# Side-chain replacements in an antibody Fv directed at a DUF559 protein

A surface that mixes charged and nonpolar side chains poses two problems at once: a binder must cover the hydrophobic patches without burying charges that have no partner. The largely helical site considered here, on a DUF559 domain-containing protein from Pseudomonadota, was such a surface. The binder was a 223-residue antibody Fv. All structures and outcomes were computed, and none came from an experiment.

Target sequence: MTKEPTDFARQLRQRETHAEKLLWKRLRGGRLDGLKFRRQHPVGRYFADFACESARLIVELDGGVHDQDDTHLNDHVRQQEIEALGWFVLRFRNEQVTVALDTVLDAIRVQAQMAVTVSSHPPVG

Starting Fv: VH: EVQLVESGGGLVQPKGSLKLSCAASGFTFGDNEMNWVRQAPGKGLEWVARIRNKADDSVTYYADSVKDRFTISRDDSQSMLYLQMNNLKTEDTAMYYCVRNTVEYWGQGTSVTVSS VL: DIQMTQSPASLSASVGETVTITCRASGNDFGVVAWFQQKQGKSPQLLVYNAKRRVDGVPSRFSGSGSGTQYSLKINSLQPEDFGSYYCQHFQHGRYTFGGGTKLEIK

Backbone model:
């Protein structure tokens, strides 16, 4: 029963990771201004697509098929919980990454550079 | 700690030229994007020009109002930012600020007056 | 043609009041927004970056909000030191744009 929907969801996620692969190729290894990004980083009960710890910045990609129904409400709750843990979430559509990757990278760099140099939120705890 | 000190402002006639400088200290200059922002007397802030860090090949961007007249440049070995201003107009009269990443650490500014 | 429309252009308020300043970007974009305070005769100072994050040392009575094309800076319980000018800043396509500014004056 649930195995078939689960397999289909995995196939959709694999196709949607094309934008993630394009972005990761540019973020990995400190390639964007020496900023250290990690993929699928745990944040509370969630996994962030990309995270830069020094900037407390999470980058999320959406706009796939799973982003049309209840995911909008869940994304709001998810974002609020992640932000409550001291992270800022910068969100892009997959199409923005595939069509205008340099613009996406520039926005990420600007946001991360601000956060790294300003040091706005010490860890709670 | 972080310091940005602008210089090179003054009085200049229309169609003249000036070169502004900004001496930076207290941080790794080459790792940071730098900007010029100006403020005409009694007016709001206007972004002028941006130069990206060394790792991004120091790519430059300009406001439409100054494009083809102004040139932003940097010398990472001396931690210096520059603004070459050519064909100056009276509307270029302003306080010019050197800014790291446009959102933090502003210099005190250097005044440029363009008047006959 | 991307513009930031900031409102109001001026605002009179008393100590203890709550005020809200708004900015609207003409394009639909990423929310790369900052808020600055400028006191007369001084360089601007960053208050809020990434639309919602206060700089260390900025009082909690300042809060930023918004997403997409609409952003706000709220100042709760105004203090005498809060009077001055406020600017929003937006980043898009490699370029920055400031709002026209809001002069906050004591009533």
């Amino acid at each position: 029963m649930t195995k078939e929907p689960t397999d289909f969801a995995r196939q959709l996620r694999q196709r949607e990771t094309h934008a993630e692969k394009l972005l990761w190729k540019r973020l990995r290894g400190g390639r964007l201004d020496g900023l250290k990004f990690r993929r699928q980083h745990p944040v509370g009960r969630y996994f962030a697509d990309f995270a830069c710890e020094s900037a407390r910045l999470i980058v999320e990609l959406d706009g796939g098929v799973h982003d049309q129904d209840d995911t909008h409400l869940n994304d709001h709750v998810r974002q609020q919980e992640i932000e409550a843990l001291g992270w800022f979430v910068l969100r892009f559509r997959n199409e923005q990454v595939t069509v205008a990757l340099d613009t996406v990278l520039d926005a990420i760099r600007v946001q991360a550079q601000m956060a790294v140099t300003v040091s706005s939120h010490p860890p709670v705890g | 700690e972080v310091q940005l000190v602008e210089s090179g402002g003054g009085l200049v006639q229309p169609k003249g030229s000036l070169k502004l400088s900004c001496a930076a200290s207290g941080f790794t200059f080459g790792d940071n994007e730098m900007n010029w922002v100006r403020q005409a007397p009694g007016k709001g802030l206007e972004w002028v020009a941006r130069i990206r860090n060394k790792a991004d090949d120091s790519v430059t961007y300009y406001a439409d109002s100054v494009k083809d007249r102004f040139t932003i440049s940097r010398d990472d070995s001396q931690s210096m930012l520059y603004l070459q201003m050519n064909n100056l107009k009276t509307e270029d009269t302003a306080m010019y600020y050197c800014v790291r990443n446009t959102v933090e650490y502003w210099g005190q500014g250097t005044s440029v007056t363009v008047s006959s | 043609d991307i513009q930031m429309t900031q409102s109001p252009a001026s605002l009179s308020a008393s100590v203890g009041e709550t005020v809200t300043i708004t900015c609207r970007a003409s394009g639909n974009d990423f929310g790369v927004v900052a808020w600055f305070q400028q006191k007369q005769g001084k360089s601007p100072q960053l208050l809020v970056y990434n639309a919602k994050r206060r700089v260390d040392g900025v009082p909690s009575r300042f809060s930023g909000s918004g997403s997409g094309t609409q952003y706000s800076l709220k100042i709760n319980s105004l203090q005498p030191e809060d009077f001055g000018s406020y600017y929003c800043q937006h980043f898009q396509h490699g370029r920055y744009t400031f709002g026209g500014g809001t002069k906050l004056e004591i009533k």

Residues are numbered sequentially along each chain, not by an antibody convention, and Fv residues are marked heavy or light. In the starting model, heavy R50 and R52 formed salt bridges with target D106, and heavy E33 paired with target R109. The light chain lay against a stretch of the target that included T103, A107, V110, M114 and V118. Each mutant was made from, and compared with, the current lead.

## 1. Heavy N53R/V103I

With heavy N53R/V103I, predicted affinity fell, and the starting design remained the lead. Heavy N53 in CDR-H2 had hydrogen-bonded to target D33, and heavy V103 in CDR-H3 had rested against target M114. Both replacements added bulk, and the first added a positive charge. The mutant could not be placed reliably on the target, so its contacts were unknown and neither replacement could be singled out.

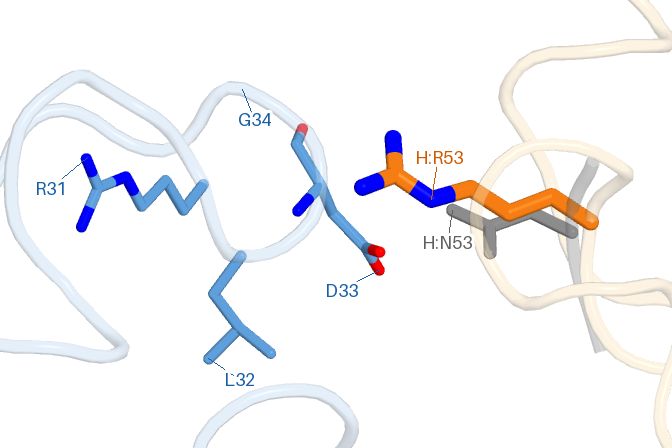
Heavy N53R laid onto the earlier design's pose near target R31, L32, D33 and G34, with the old side chain gray, the new one orange and target residues blue. The close-ups each come from a single predicted structure, whose polar contacts are dashed; the text goes by what most predictions agree on, which may be fewer bonds.

## 2. Heavy G30S with light F91L

Heavy G30S and light F91L together were predicted to be helpful, and this mutant became the current lead. Heavy position 30 in CDR-H1 made no persistent target contact as either glycine or serine. In CDR-L3, light F91 had covered target D106, A107 and V110, whereas leucine kept only D106.

The Fv shifted, losing some light-chain packing while heavy R100 and Y105 reached target T117 and heavy E104 reached target M114. The smaller side chain may have allowed a better overall seating, although a contribution from the serine could not be excluded.

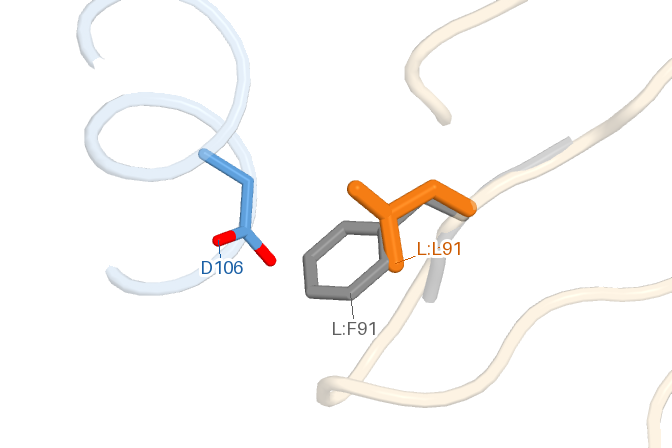
Light F91L beside target D106, with the old binder laid onto the new pose.

## 3. Light G31F/L91K

Light G31F/L91K lowered predicted affinity sharply. Light G31 in CDR-L1 had only grazed target T103, and light L91 had packed against target D106. Lysine might in principle have paired with that aspartate, but no dependable binding pose emerged. Crowding by the new ring and the cost of burying a charge were both possible causes.

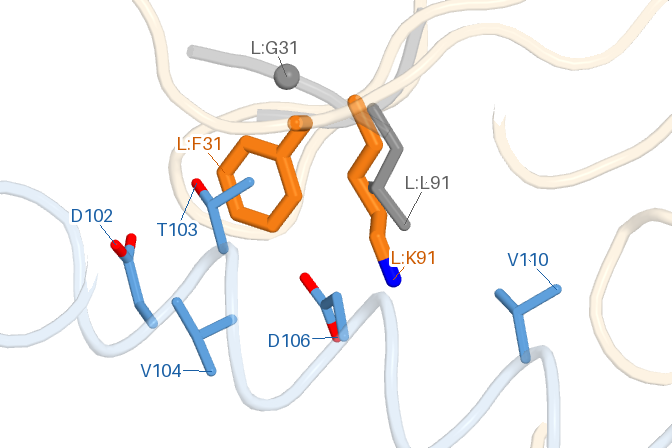
Light L91K and G31F laid onto the earlier design's pose near target D102, T103, V104, D106 and V110.

## 4. Heavy N53K

For heavy N53K, the predicted loss of affinity was large. The asparagine's hydrogen bond to target D33 became a salt bridge, but the Fv moved. Heavy R100 and Y105 lost target T117, and light F30 lost target T103. Accommodating a long cationic side chain apparently cost more than the ion pair returned, a reading also consistent with the arginine in mutant 1.

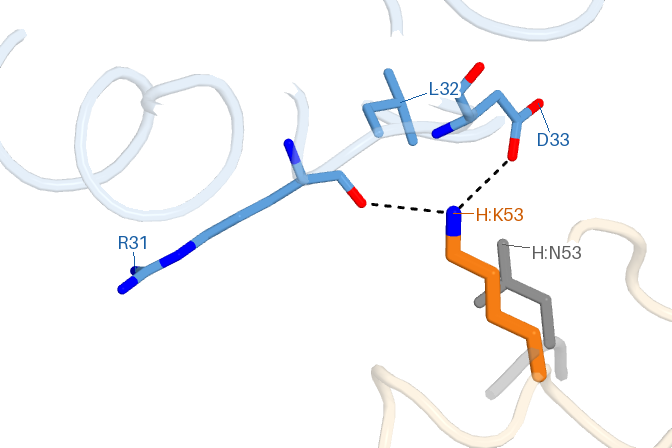
Heavy N53K near target R31, L32 and D33, with the old binder laid onto the new pose.

## 5. Light Q92L

Predicted affinity rose with light Q92L, which was carried forward into the new lead. The CDR-L3 glutamine had scarcely reached target T103, whereas leucine packed against it, plausibly because a nonpolar side chain suited the threonine's methyl group. Light F30 also gained packing on target E95 and V99 and a backbone hydrogen bond to target Q96. These gains appeared to outweigh the loss of hydrogen bonds from heavy N53 to target D33 and from heavy R100 to target T117.

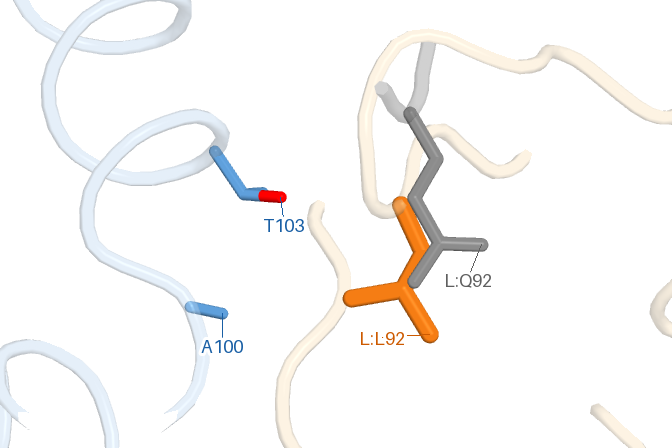
Light Q92L beside target A100 and T103.

## 6. Light Y49N

Light Y49N was predicted to be harmful. This framework tyrosine had lain across target V110, Q111 and M114 and hydrogen-bonded to Q111, while asparagine made only a marginal contact with Q111. Despite gains elsewhere, light N50 also lost target A107, and heavy N101 lost target Q113. A short amide was probably unable to cover the patch that the aromatic ring had occupied.

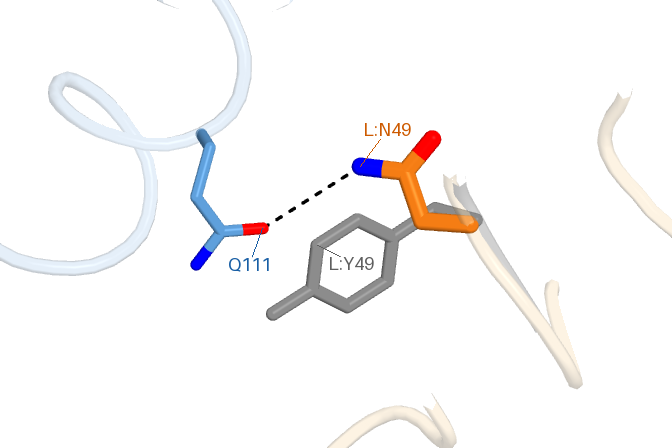
Light Y49N beside target Q111, with the old binder laid onto the new pose.

## 7. Light N50R/L91F

The pair light N50R/L91F caused a steep fall in predicted affinity. Light N50 in CDR-L2 had packed on target L90 and A107 and hydrogen-bonded to the A107 backbone. Arginine instead reached target F88 and formed hydrogen bonds with the backbone at target A55 and with Q111. The restored light F91 added target V110 to its contact with D106.

The Fv shifted, and light F30 lost its contacts with target E95, Q96 and V99. Either larger side chain could have displaced the binder.

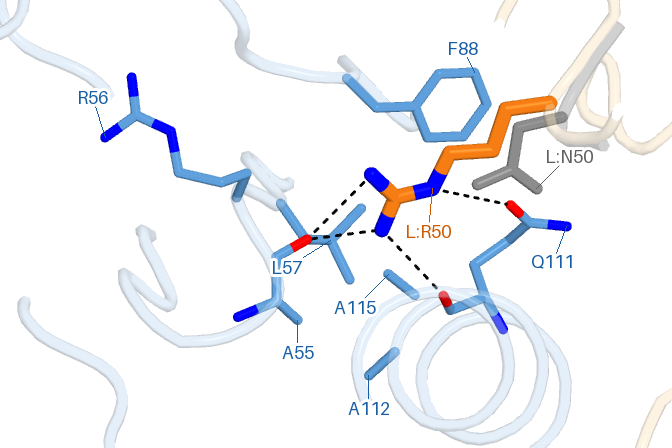
Light N50R near target A55, F88, Q111 and neighboring residues, with the old binder laid onto the new pose.

## 8. Light D56I

Light D56I left predicted affinity essentially unchanged and was not retained. Aspartate and isoleucine at this CDR-L2 position both packed against target V118. A hydrophobic partner for the valine brought no evident benefit, perhaps because the contact lay at the exposed edge of the interface.

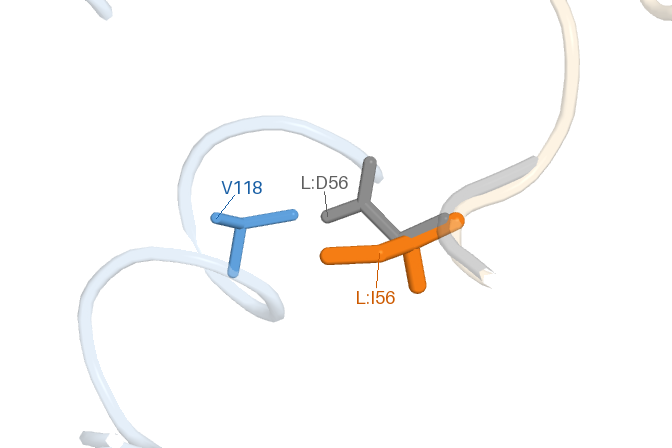
Light D56I beside target V118.

## 9. Heavy D56G

Heavy D56G reduced predicted affinity. In the current lead, this CDR-H2 aspartate formed a salt bridge with target R109, and glycine offered no stable contact in its place. Heavy R52 also lost its salt bridge to target D106, while heavy R50 came close to the like-charged target R109. The carboxylate may therefore have helped to organize a cluster of charges otherwise rich in arginine.

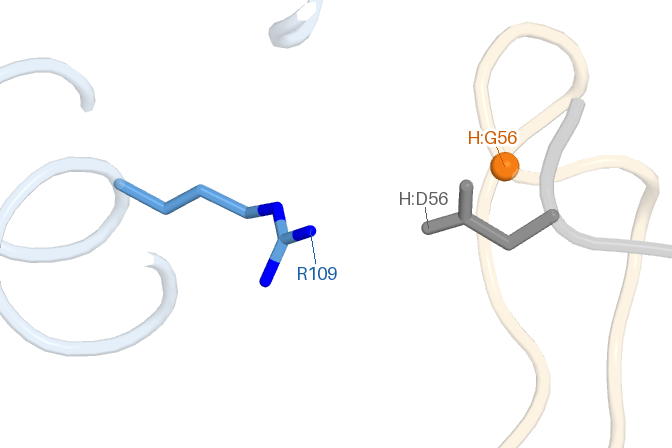
Heavy D56G beside target R109.

## 10. Heavy E33Q

The replacement heavy E33Q was predicted to be harmless but offered no gain, and the lead stayed the same. This CDR-H1 glutamate, initially paired with target R109, now sat near the like-charged target D106. Glutamine removed that apparent repulsion and only brushed both residues. Heavy D56 meanwhile approached target D33, so one unfavorable pairing may have been exchanged for another.

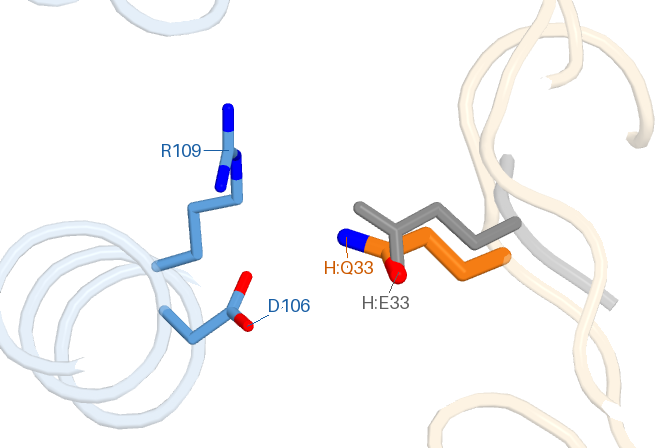
Heavy E33Q beside target D106 and R109.

## 11. Heavy R50K with light G31Q

When heavy R50K was combined with light G31Q, predicted affinity fell. Heavy R50 in CDR-H2 had formed a salt bridge with target D106, which lysine failed to maintain despite carrying the same charge. Light G31 had lightly touched target Q96 and T103, but glutamine made no lasting contact, and neighboring light F30 lost target E95, Q96 and V99. Either the missing ion pair or the disturbed CDR-L1 could have accounted for the result.

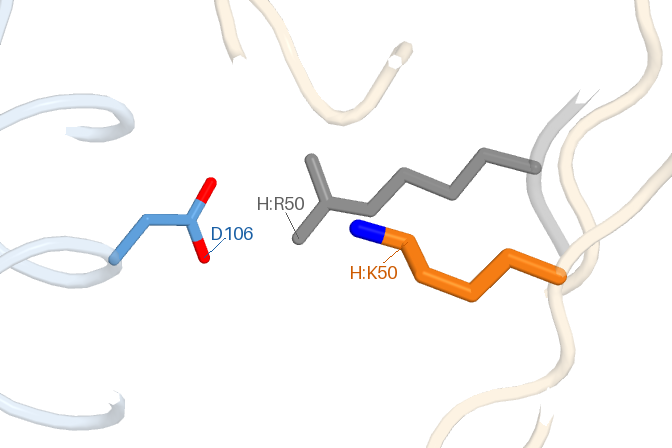
Heavy R50K beside target D106.

## 12. Light R53L

With light R53L, predicted affinity held roughly steady, and the replacement was not adopted. The CDR-L2 arginine had made a salt bridge with target E83 and a hydrogen bond to the target V89 backbone, whereas leucine just reached target L90 and Q111. Light N50 also lost target A107, and light L92 lost target T103. The contacts did not explain why so many losses were tolerated.

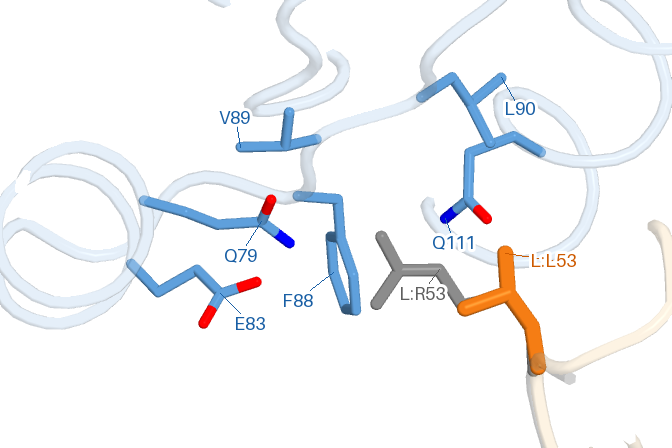
Light R53L near target Q79, E83, F88, V89, L90 and Q111.

## 13. Light L91Y

Light L91Y was predicted to be very harmful. Leucine had contacted only target D106, while tyrosine hydrogen-bonded to it and packed on D106, A107 and V110. These extra contacts, however, came in a different binding pose. Together with mutants 2 and 7, this single replacement suggested that an aromatic ring at light position 91 interfered with the preferred seating of the Fv.

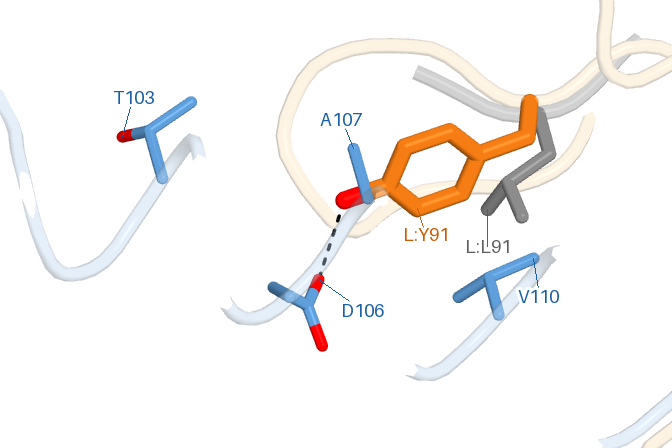
Light L91Y near target T103, D106, A107 and V110, with the old binder laid onto the new pose.

## 14. Light H93V/G94N

Predicted affinity dropped markedly with light H93V/G94N. In CDR-L3, light H93 had packed on target A100, hydrogen-bonded to target D102 and made a backbone hydrogen bond with target T103. Light G94 had lain at the fringe of target D102 and D106. The mutant had no well-defined pose. Valine could not supply a side-chain hydrogen bond, and replacing glycine may have strained the loop, but the two effects were not separated.

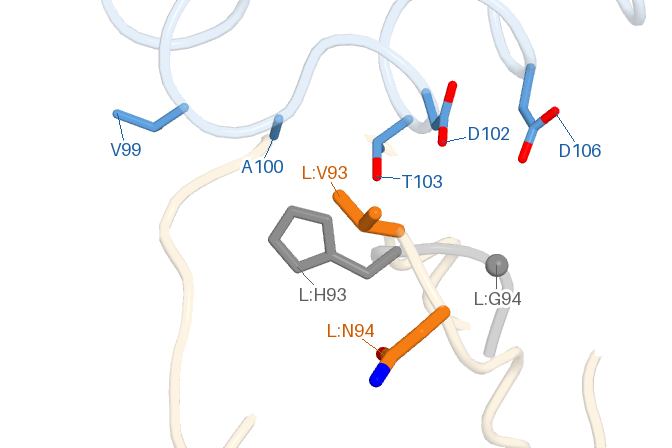
Light H93V and G94N near target V99, A100, D102, T103 and D106.

## 15. Light L92E

A large fall in predicted affinity followed light L92E. Glutamate retained little of the leucine's packing on target T103, and the Fv shifted. Light H93 lost target A100 and D102, and light N50 lost its packing on target A107. A carboxylate was probably ill suited to a position near the acidic target D102 and D106. At light position 92, the predictions thus placed nonpolar leucine above both glutamine and glutamate.

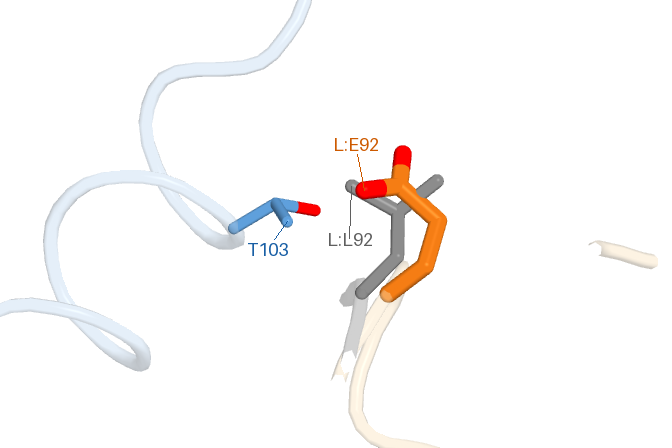
Light L92E beside target T103, with the old binder laid onto the new pose.

## 16. Heavy D56E

Heavy D56E was predicted to be neutral and was not carried forward. Glutamate preserved the salt bridge to target R109 despite its extra methylene group. Set against the glycine of mutant 9, this suggested that the negative charge mattered more than its exact reach.

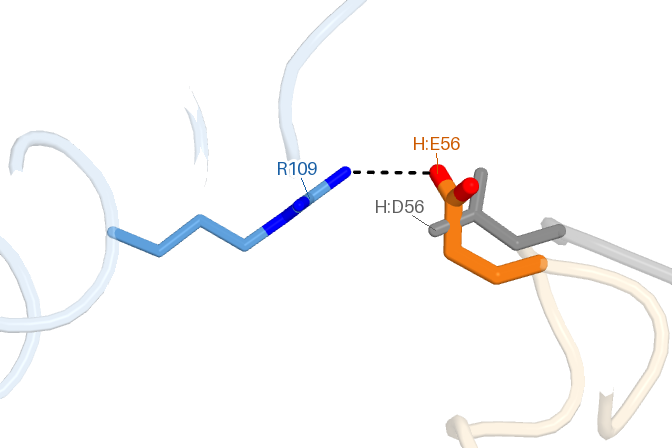
Heavy D56E beside target R109.

## 17. Heavy R50Y

Heavy R50Y sent predicted affinity far below that of the current lead. It removed the arginine that had paired with target D106, and no credible pose was obtained. The lost charge or the rigid ring may have been responsible. Since lysine had also failed to hold this contact, the reach and hydrogen-bonding geometry of arginine appeared to suit the position.

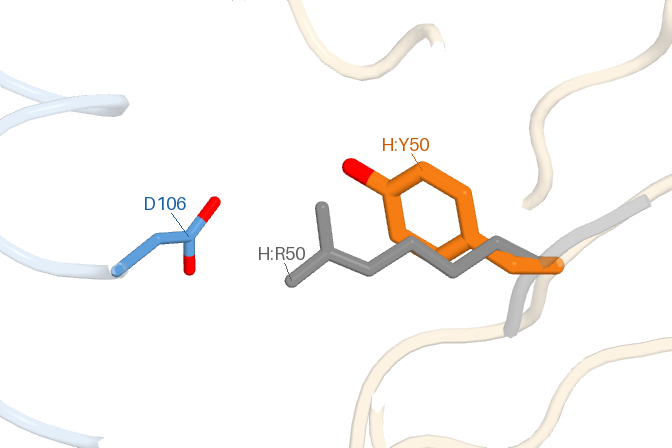
Heavy R50Y laid onto the earlier design's pose beside target D106.

## The best design and what the target favored

The best design was mutant 5, carrying heavy G30S and light F91L/Q92L. Its predicted affinity was far above that of the starting Fv, and its interface was modelled with confidence.

Final Fv: VH: EVQLVESGGGLVQPKGSLKLSCAASGFTFSDNEMNWVRQAPGKGLEWVARIRNKADDSVTYYADSVKDRFTISRDDSQSMLYLQMNNLKTEDTAMYYCVRNTVEYWGQGTSVTVSS VL: DIQMTQSPASLSASVGETVTITCRASGNDFGVVAWFQQKQGKSPQLLVYNAKRRVDGVPSRFSGSGSGTQYSLKINSLQPEDFGSYYCQHLLHGRYTFGGGTKLEIK

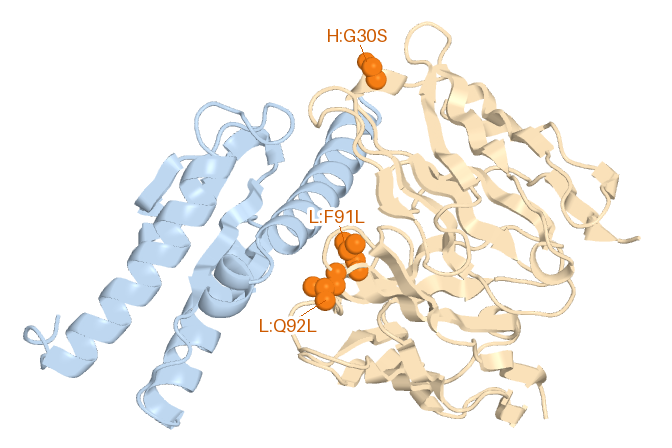
The whole final complex, with the target pale blue, the binder pale orange and side chains that differ from the start shown as orange spheres.

On the heavy chain, the predictions favored complementary charges: arginine at heavy 50, alongside heavy R52, for target D106, and either acidic residue at heavy 56 for target R109. On the light chain, they favored leucines at light 91 and 92, against target D106 and T103, and tyrosine at light 49, across target V110, Q111 and M114.

Light F30 on target E95, Q96 and V99, light N50 near target A107, and light H93 at target D102 completed the main modelled contacts, although none was replaced alone. Heavy 33 and light 53 and 56 each tolerated the one replacement tried.

The predictions disfavored aromatic bulk at light 91, a negative charge at light 92, a long basic side chain at heavy 53, and removal of the charge at heavy 50 or 56. A new salt bridge or hydrogen bond was no guarantee of higher predicted affinity, particularly when it came with a displacement of the Fv that broke contacts elsewhere.